Researcher: The surface this minibinder covers on bacterial L-rhamnose mutarotase combines helices and an exposed loop, with aromatic side chains lying among charged ones.

The target sequence is: MPRYCLALDLKDDPQLIEKYKQHHALENFWPEINRNIRRAGVLDMEIYLFGNRMFMIMEVDDTFSFERMNEINQDPKSVEWEDLMWGFQQAVPGTRPGEKWAPMERVFKLP

The starting binder, 73 residues long, is: QKELTPSEKARRKRAEEQFEAAKKAAKEMKDPKELEEYKKMFAFNNPSYAAGHLAKAFAEFVEGLIAELEAKQ

This is the structural model for those sequences.
Amino acid sequence: MPRYCLALDLKDDPQLIEKYKQHHALENFWPEINRNIRRAGVLDMEIYLFGNRMFMIMEVDDTFSFERMNEINQDPKSVEWEDLMWGFQQAVPGTRPGEKWAPMERVFKLP
Amino acid sequence: QKELTPSEKARRKRAEEQFEAAKKAAKEMKDPKELEEYKKMFAFNNPSYAAGHLAKAFAEFVEGLIAELEAKQ
């Protein structure tokens, strides 16, 4: 079961960080976005925050691909969600052009 | 026929600028495995817009770079 570990920053503003967390509280999270994530073959997804830096771990099934997720995210609700998220997010310094969520290098796995 | 709103124009311009910068960055890469990852991550981070599918265009560009690198091996 593949896992993807990705990094992204929030803009370093406590009020924006708090609003970002509110949008992800289960009572506020958009059901259309949840559905689209599941349709892409994502079995589980968690986001952790330390200061203004986030870590996402995403577990996927064998139907998942980044290309399929991109196709599903053409949905107008997903586009609206991405526009909202741009107000809170910023790339980690050194991130490649065109990436926000940047892949992390695994530097150790217990044998 | 449909004209883009100011917000849609800004989003398209940002995506196009990121796409051009991404091509420049990809040309500097020497490892096909890194290029393959970049292709996939570009797709993940750049949902399609009504005006185009930059993720697909970037994937085709990167596949060409990989082919060139592998031909030199």

Modeller: Every structure and binding outcome we discuss is a computed prediction, not a measurement. Each variant is built from and compared with the best design so far, the reference. Replacements are always in the binder.

Researcher: Take M41→L, F44→Y, H53→N and A55→Y. In helix 2, M41 lies against target F66, E99 and P103, and F44 against L6, F66, M69 and W101. H53 has no steady partner, and A55 grazes target N70.

Modeller: Predicted affinity falls, and the binder cannot be placed reliably. A tyrosine hydroxyl may suit F44's nonpolar surroundings poorly, though the other replacements could contribute.

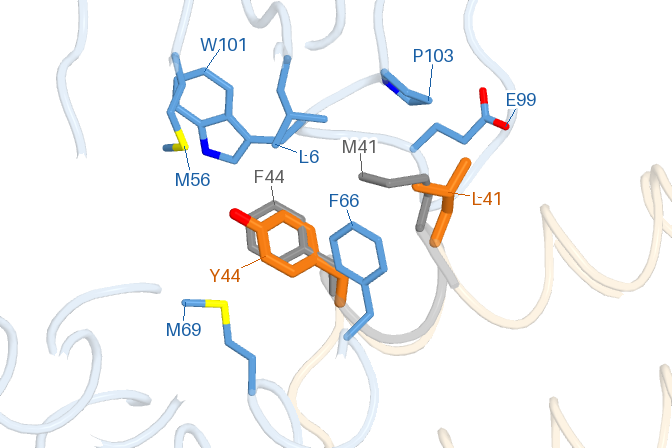
F44→Y and M41→L, with old side chains gray, new ones orange, and target residues including F66, M69 and W101 blue. Dashes in these pictures mark polar contacts in a single prediction; some don't hold up in repeat predictions, and the text doesn't count them.

Researcher: What about E34→L with F44→Q? E34 only brushes target R96, while F44 occupies that nonpolar patch.

Modeller: This variant comes out far behind in the prediction, with no dependable pose. Polar glutamine probably cannot replace an aromatic ring's packing.

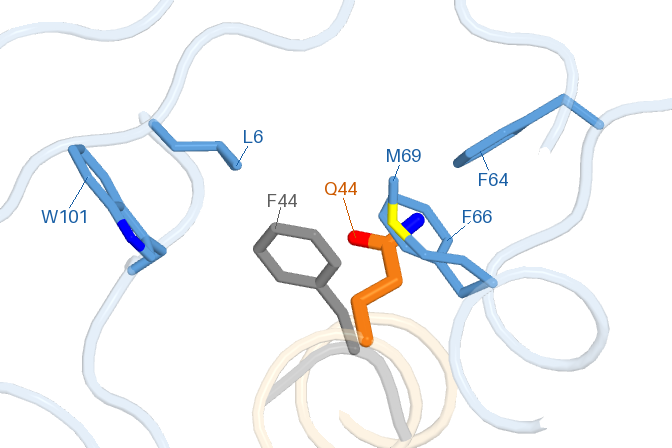
F44→Q overlaid on the reference pose, near target L6, F66, M69 and W101.

Researcher: And E37→R with A43→K? E37 forms a salt bridge with target R96, and A43's backbone hydrogen-bonds to target N70.

Modeller: Predicted affinity drops. K43 keeps the backbone bond, but R37 finds no steady partner, and binder K40 leaves target F66. Binder M29 and E34 now engage R96, which apparently does not compensate.

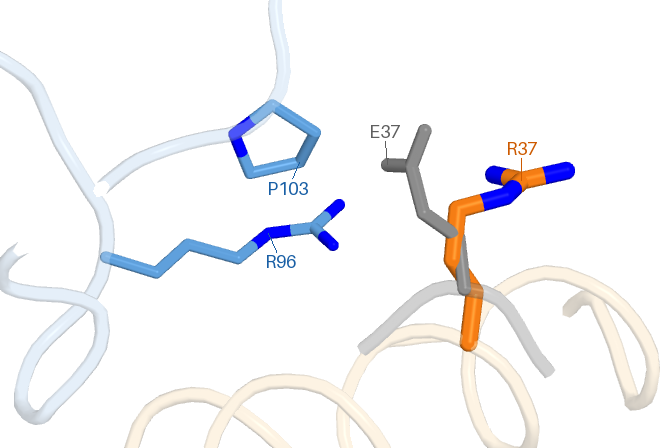
E37→R beside target R96 and P103.

Researcher: Consider Q18→R, A21→L, E37→P and F42→M. All sit along the target loop: Q18 bonds to G98's backbone, A21 touches P97, E37 pairs with R96, and F42 rests on G98.

Modeller: Predicted affinity falls steeply, and the placement is uncertain. Proline removes a salt bridge and may distort helix 2, but its effect is not isolated.

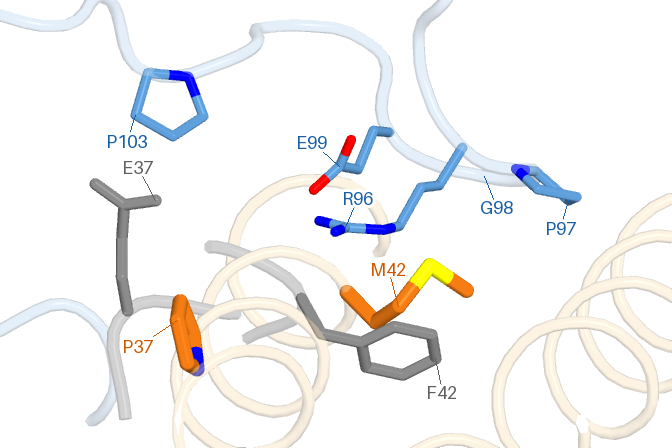
F42→M and E37→P near target R96, P97 and G98.

Researcher: How do M41→V and P47→S fare? M41 spans target F66, E99 and P103, while P47, in the binder's loop, touches target N73.

Modeller: They come out behind in the prediction. V41 no longer reaches F66, while S47 touches target N70 and hydrogen-bonds to N73. Binder R11, Y38 and A43 also lose contacts. Valine may be too short to span the patch.

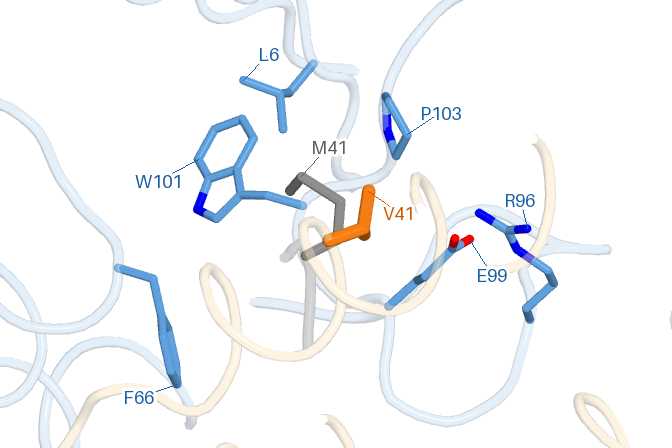
M41→V among target F66, E99, W101 and P103.

Researcher: What of R11→P, R14→E, A22→M and N45→E? R11 forms a salt bridge with target D83, R14 touches target W86, and A22 touches target P97. N45 lies along target E99, K100 and W101, bonding to the backbone of the latter two.

Modeller: Predicted affinity declines, and no trustworthy pose emerges. Proline cannot pair with D83, and glutamate lacks asparagine's side-chain hydrogen-bond donor; either could matter.

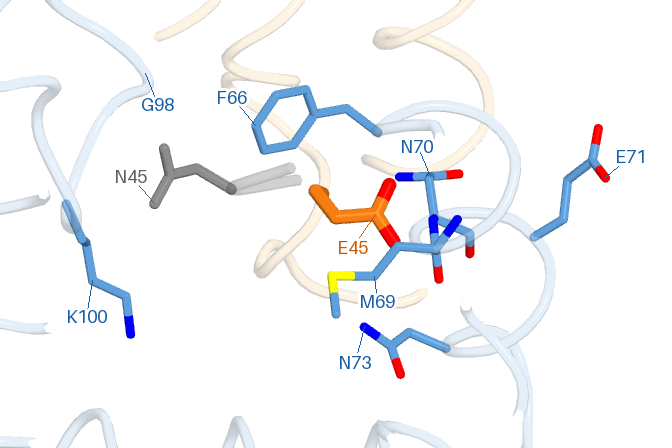
N45→E overlaid on the reference pose, with target N70, G98 and K100.

Researcher: Now S7→Q, E8→Q, A25→E and P47→S. In helix 1, S7 and E8 have no steady partners and A25 touches target P97. P47 meets target N73.

Modeller: Predicted affinity rises, making this the reference. Q8 hydrogen-bonds to target D83, E25 lies against target R96, and S47 only skims the surface. Binder R11 gains a bond to D83's backbone, A15 takes over from R14 against target W86, and F44's backbone replaces A43's in bonding to target N70. Removing a negative charge near D83 plausibly helps, although no replacement can be credited alone.

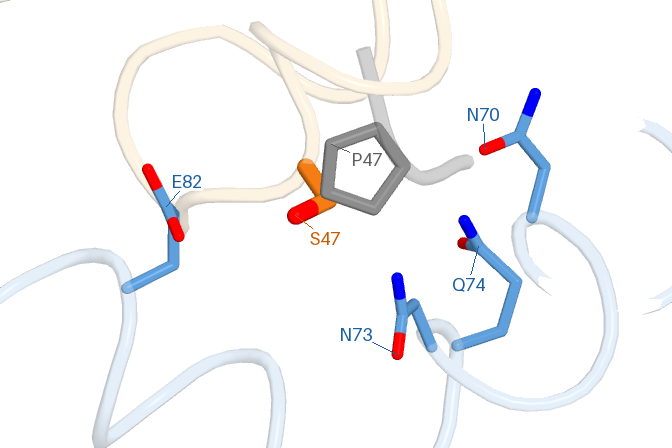
P47→S near target N70, N73, Q74 and E82.

Researcher: From there, what about Q8→R, K40→N, A43→Q and N46→H? Q8 bonds to target D83. K40 touches target F66 and E67, and its backbone bonds to target N70, which A43 grazes. N46 bonds to target G98's backbone.

Modeller: The prediction puts this variant behind. R8 forms a salt bridge with D83, N40 and Q43 touch F66, and H46 keeps the G98 bond. However, the contacts just gained by binder R11, A15 and F44 disappear, perhaps outweighing the new charge pair.

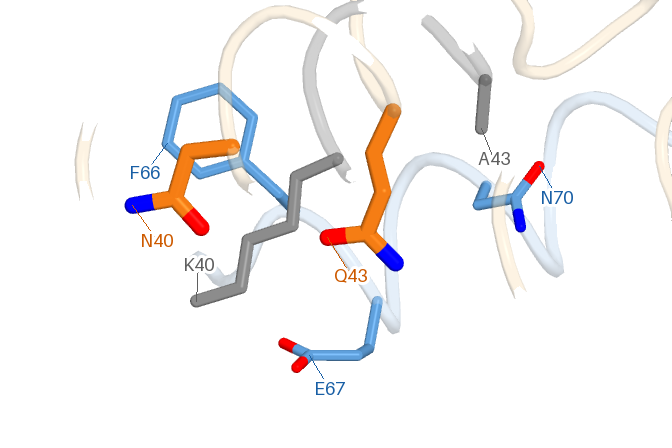
K40→N and A43→Q beside target F66, E67 and N70.

Researcher: Suppose Q8→R comes with Q18→R, E34→T and F42→N. In this reference Q8 bonds to target D83, E34 pairs with target R96, and Q18 and F42 both meet target G98.

Modeller: There is a large fall in predicted affinity, without a reliable pose. Glycine leaves its backbone accessible, and changing two of G98's partners may spoil a close fit.

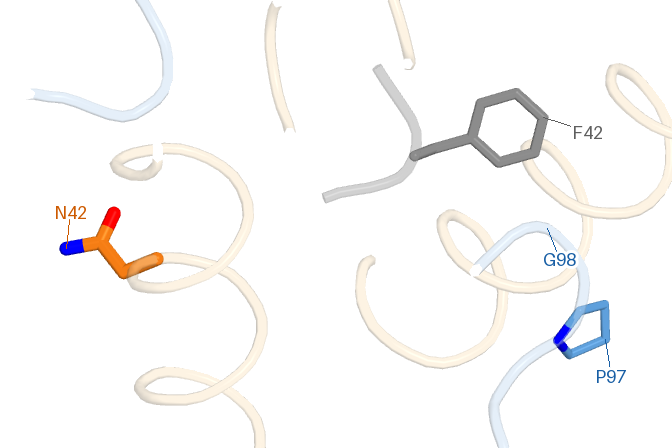
F42→N overlaid on the reference pose, beside target P97 and G98.

Researcher: And Q18→T, E34→D, Y38→F and N45→W? Q18 bonds to target G98 and E34 pairs with target R96. Y38 lies against target R96 and E99 and bonds to P97's backbone, while N45 bonds to target K100 and W101.

Modeller: That combination lands far behind in the prediction, its placement unresolved. Phenylalanine lacks tyrosine's hydroxyl, and tryptophan is much bulkier than asparagine, so bonds to the target backbone probably suffer.

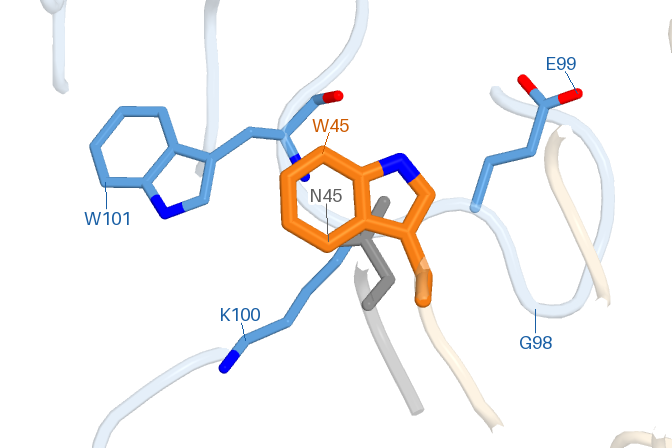
N45→W alongside target G98, E99, K100 and W101.

Researcher: What happens with Q8→R, R11→E, Q18→F and A22→I? Q8 and R11 hold target D83, with R11 also touching target W86. Q18 bonds to target G98, and A22 meets target P97.

Modeller: Predicted affinity falls sharply. There is no dependable pose to inspect, but E11 would be expected to repel D83, and F18's side chain cannot hydrogen-bond as glutamine does.

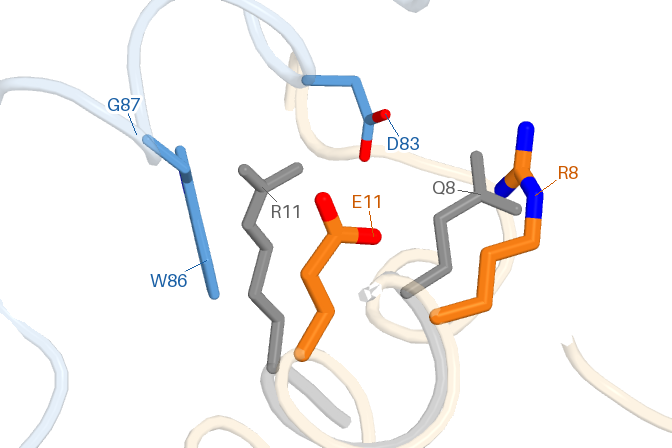
R11→E and Q8→R overlaid on the reference pose, near target D83, W86 and G87.

Researcher: Take R11→Y, A22→G, E37→H and N46→L. Their main target partners are D83, P97, R96 and G98 respectively, and E37 also sits near the like charge of target E99.

Modeller: The variant trails far behind in the prediction and has no settled placement. Losing salt bridges, along with glycine's tendency to loosen helices, could explain it.

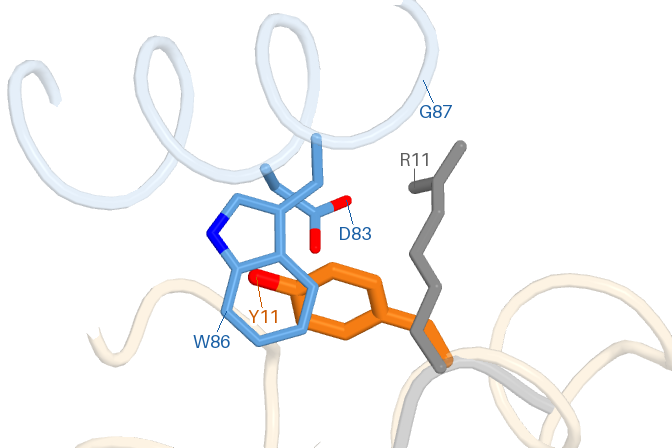
R11→Y overlaid on the reference pose, near target D83, W86 and G87.

Researcher: How about Y38→R, A43→R, F44→T and S48→K? Y38 meets target R96, P97 and E99, and A43 brushes target N70. F44 nestles against target F66, M69 and W101, and S48 against target E82, D83 and W86.

Modeller: Predicted affinity drops a long way, leaving the pose uncertain. Removing two aromatic rings likely costs packing that added positive charge cannot recover.

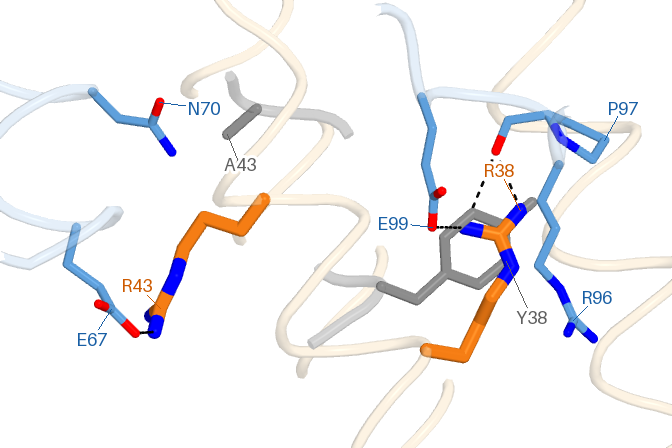
Y38→R and A43→R with target E67, N70, R96, P97 and E99.

Researcher: What about A21→L with K40→L? A21 touches target P97. K40 touches target F66 and E67, and its backbone bonds to target N70.

Modeller: This pair comes out ahead in the prediction and is carried forward in the reference. L21 still meets P97, while L40 keeps E67 and the N70 bond but not F66. No new partner explains the gain; leucine may cover the proline ring better or support the helices. A21→L also appeared in an earlier losing variant, whose fall may therefore reflect its companions.

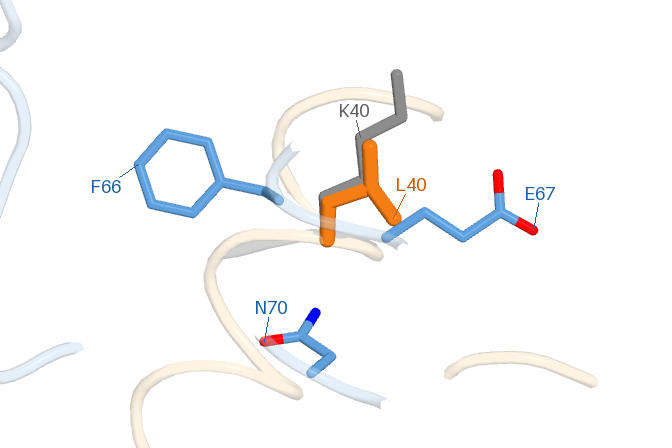
K40→L beside target F66, E67 and N70.

Researcher: And Y38→V with Y49→E? Y38 meets target R96, P97 and E99, while Y49, in the binder's loop, covers target V79, E80 and D83.

Modeller: Predicted affinity falls. V38 retains only R96, and E49 trades the ring's packing for a bond from its backbone to D83. Binder E34 replaces E37 as R96's salt-bridge partner. Both tyrosines may supply useful surface, and glutamate seems ill suited to acidic neighbours.

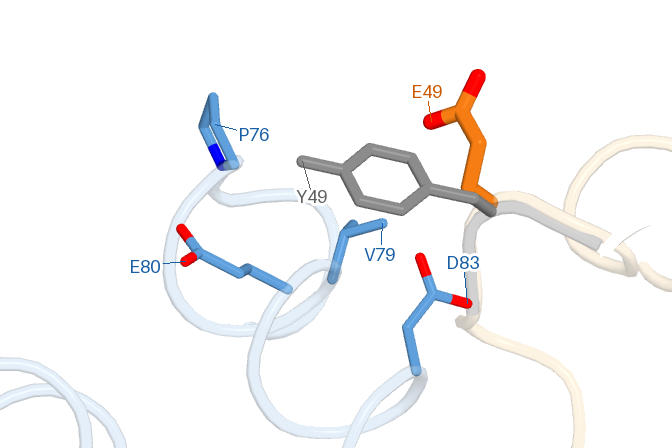
Y49→E near target P76, V79, E80 and D83.

Researcher: Consider R11→V, E34→A, N46→H and A51→R. R11 holds target D83 and shares target W86 with A51. E34 now just grazes target R96, and N46 bonds to target G98.

Modeller: In the prediction, this falls far behind. V11 and A34 have no steady partners, and H46 touches G98 without the bond. R51 keeps W86 but approaches the positive charge of target K100. The lost salt bridge and added repulsion are both plausible causes.

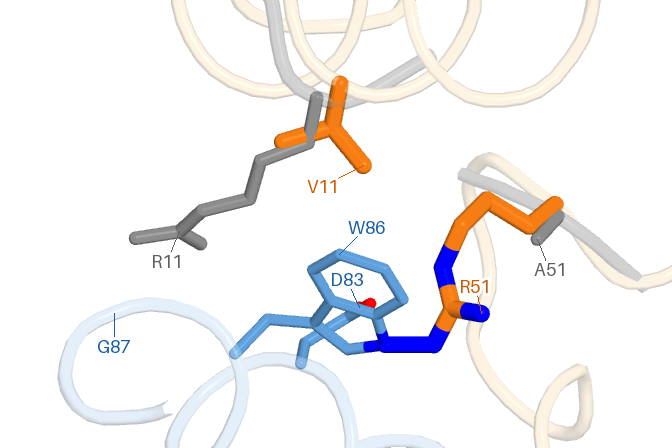
R11→V and A51→R around target D83, W86 and G87.

Researcher: What of M41→I, A43→N, N46→K and A51→Y? M41 spans target F66, E99 and P103, A43 skims target N70, N46 bonds to target G98, and A51 touches target W86.

Modeller: Predicted affinity is much lower, and the binder's position is unclear. Isoleucine may lack methionine's reach, while larger side chains could crowd the binder's loop.

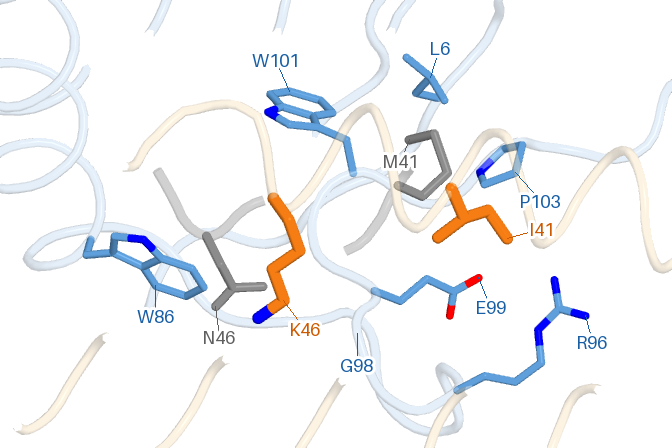
M41→I and N46→K with target W86, G98, E99 and P103.

Researcher: How do Y38→W and S48→M compare? Y38 bonds to target P97's backbone and touches R96 and E99. S48 sits against target E82, D83 and W86.

Modeller: They come out far behind in the prediction. W38 touches the same loop residues but loses the hydrogen bond, M48 keeps only W86, and binder E37 loses its salt bridge as E34 gains one. Extra bulk seems a poor substitute for well-placed hydroxyls.

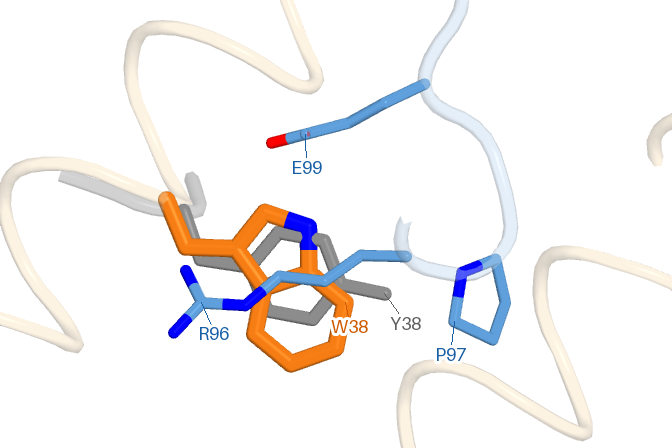
Y38→W against target R96, P97 and E99.

Researcher: And Q18→V, M41→N, N46→L and S48→M? Q18 and N46 bond to target G98's backbone. M41 meets target F66, E99 and P103, and S48 meets target E82, D83 and W86.

Modeller: Predicted affinity falls heavily, and the pose shifts. N41 bonds to E99 but loses F66, while V18, L46 and M48 make only glancing contact. Binder Q8 and R11 also lose hydrogen bonds to D83. Giving up both G98 bonds may let the binder slide.

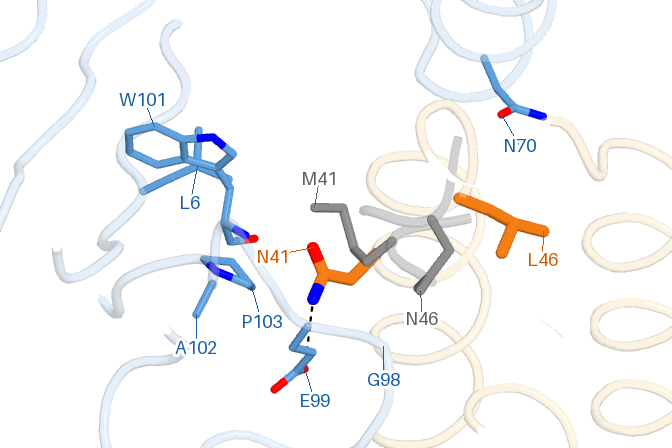
M41→N and N46→L near target N70, G98, E99 and P103.

Researcher: Which design is best overall?

Modeller: The one carrying S7→Q, E8→Q, A21→L, A25→E, K40→L and P47→S. Its predicted affinity is far above the start's, and its interface is modelled with confidence.

Its sequence is: QKELTPQQKARRKRAEEQFELAKKEAKEMKDPKELEEYKLMFAFNNSSYAAGHLAKAFAEFVEGLIAELEAKQ

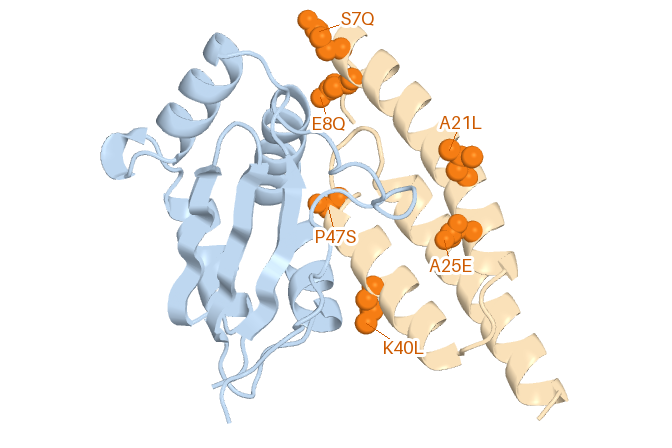
The whole final complex, with the target pale blue, the binder pale orange, and side chains that differ from the start as orange spheres.

Researcher: What does this target want from a binder?

Modeller: Replacements always came in groups, so individual preferences are inferences. The predictions favor nonpolar packing from binder M41 and F44 around target F66, with a long, flexible side chain at 41 and a phenyl ring at 44. They favor hydrogen bonds to the target loop's backbone: binder Y38 to P97, Q18 and N46 to G98, and N45 to K100 and W101. Binder L21, A22 and F42 supply nonpolar surface beside those bonds, and leucine also suits position 40.

Target R96 appears to want an acidic partner such as binder E37. Around target D83 and W86, the favored binder residues are neutral Q8, positive R11, aromatic Y49, and small side chains at 48 and 51. The predictions argue against prolines within the contacting helices, polar replacements at 44, bulk at 48 or 51, and giving up bonds to the target's backbone.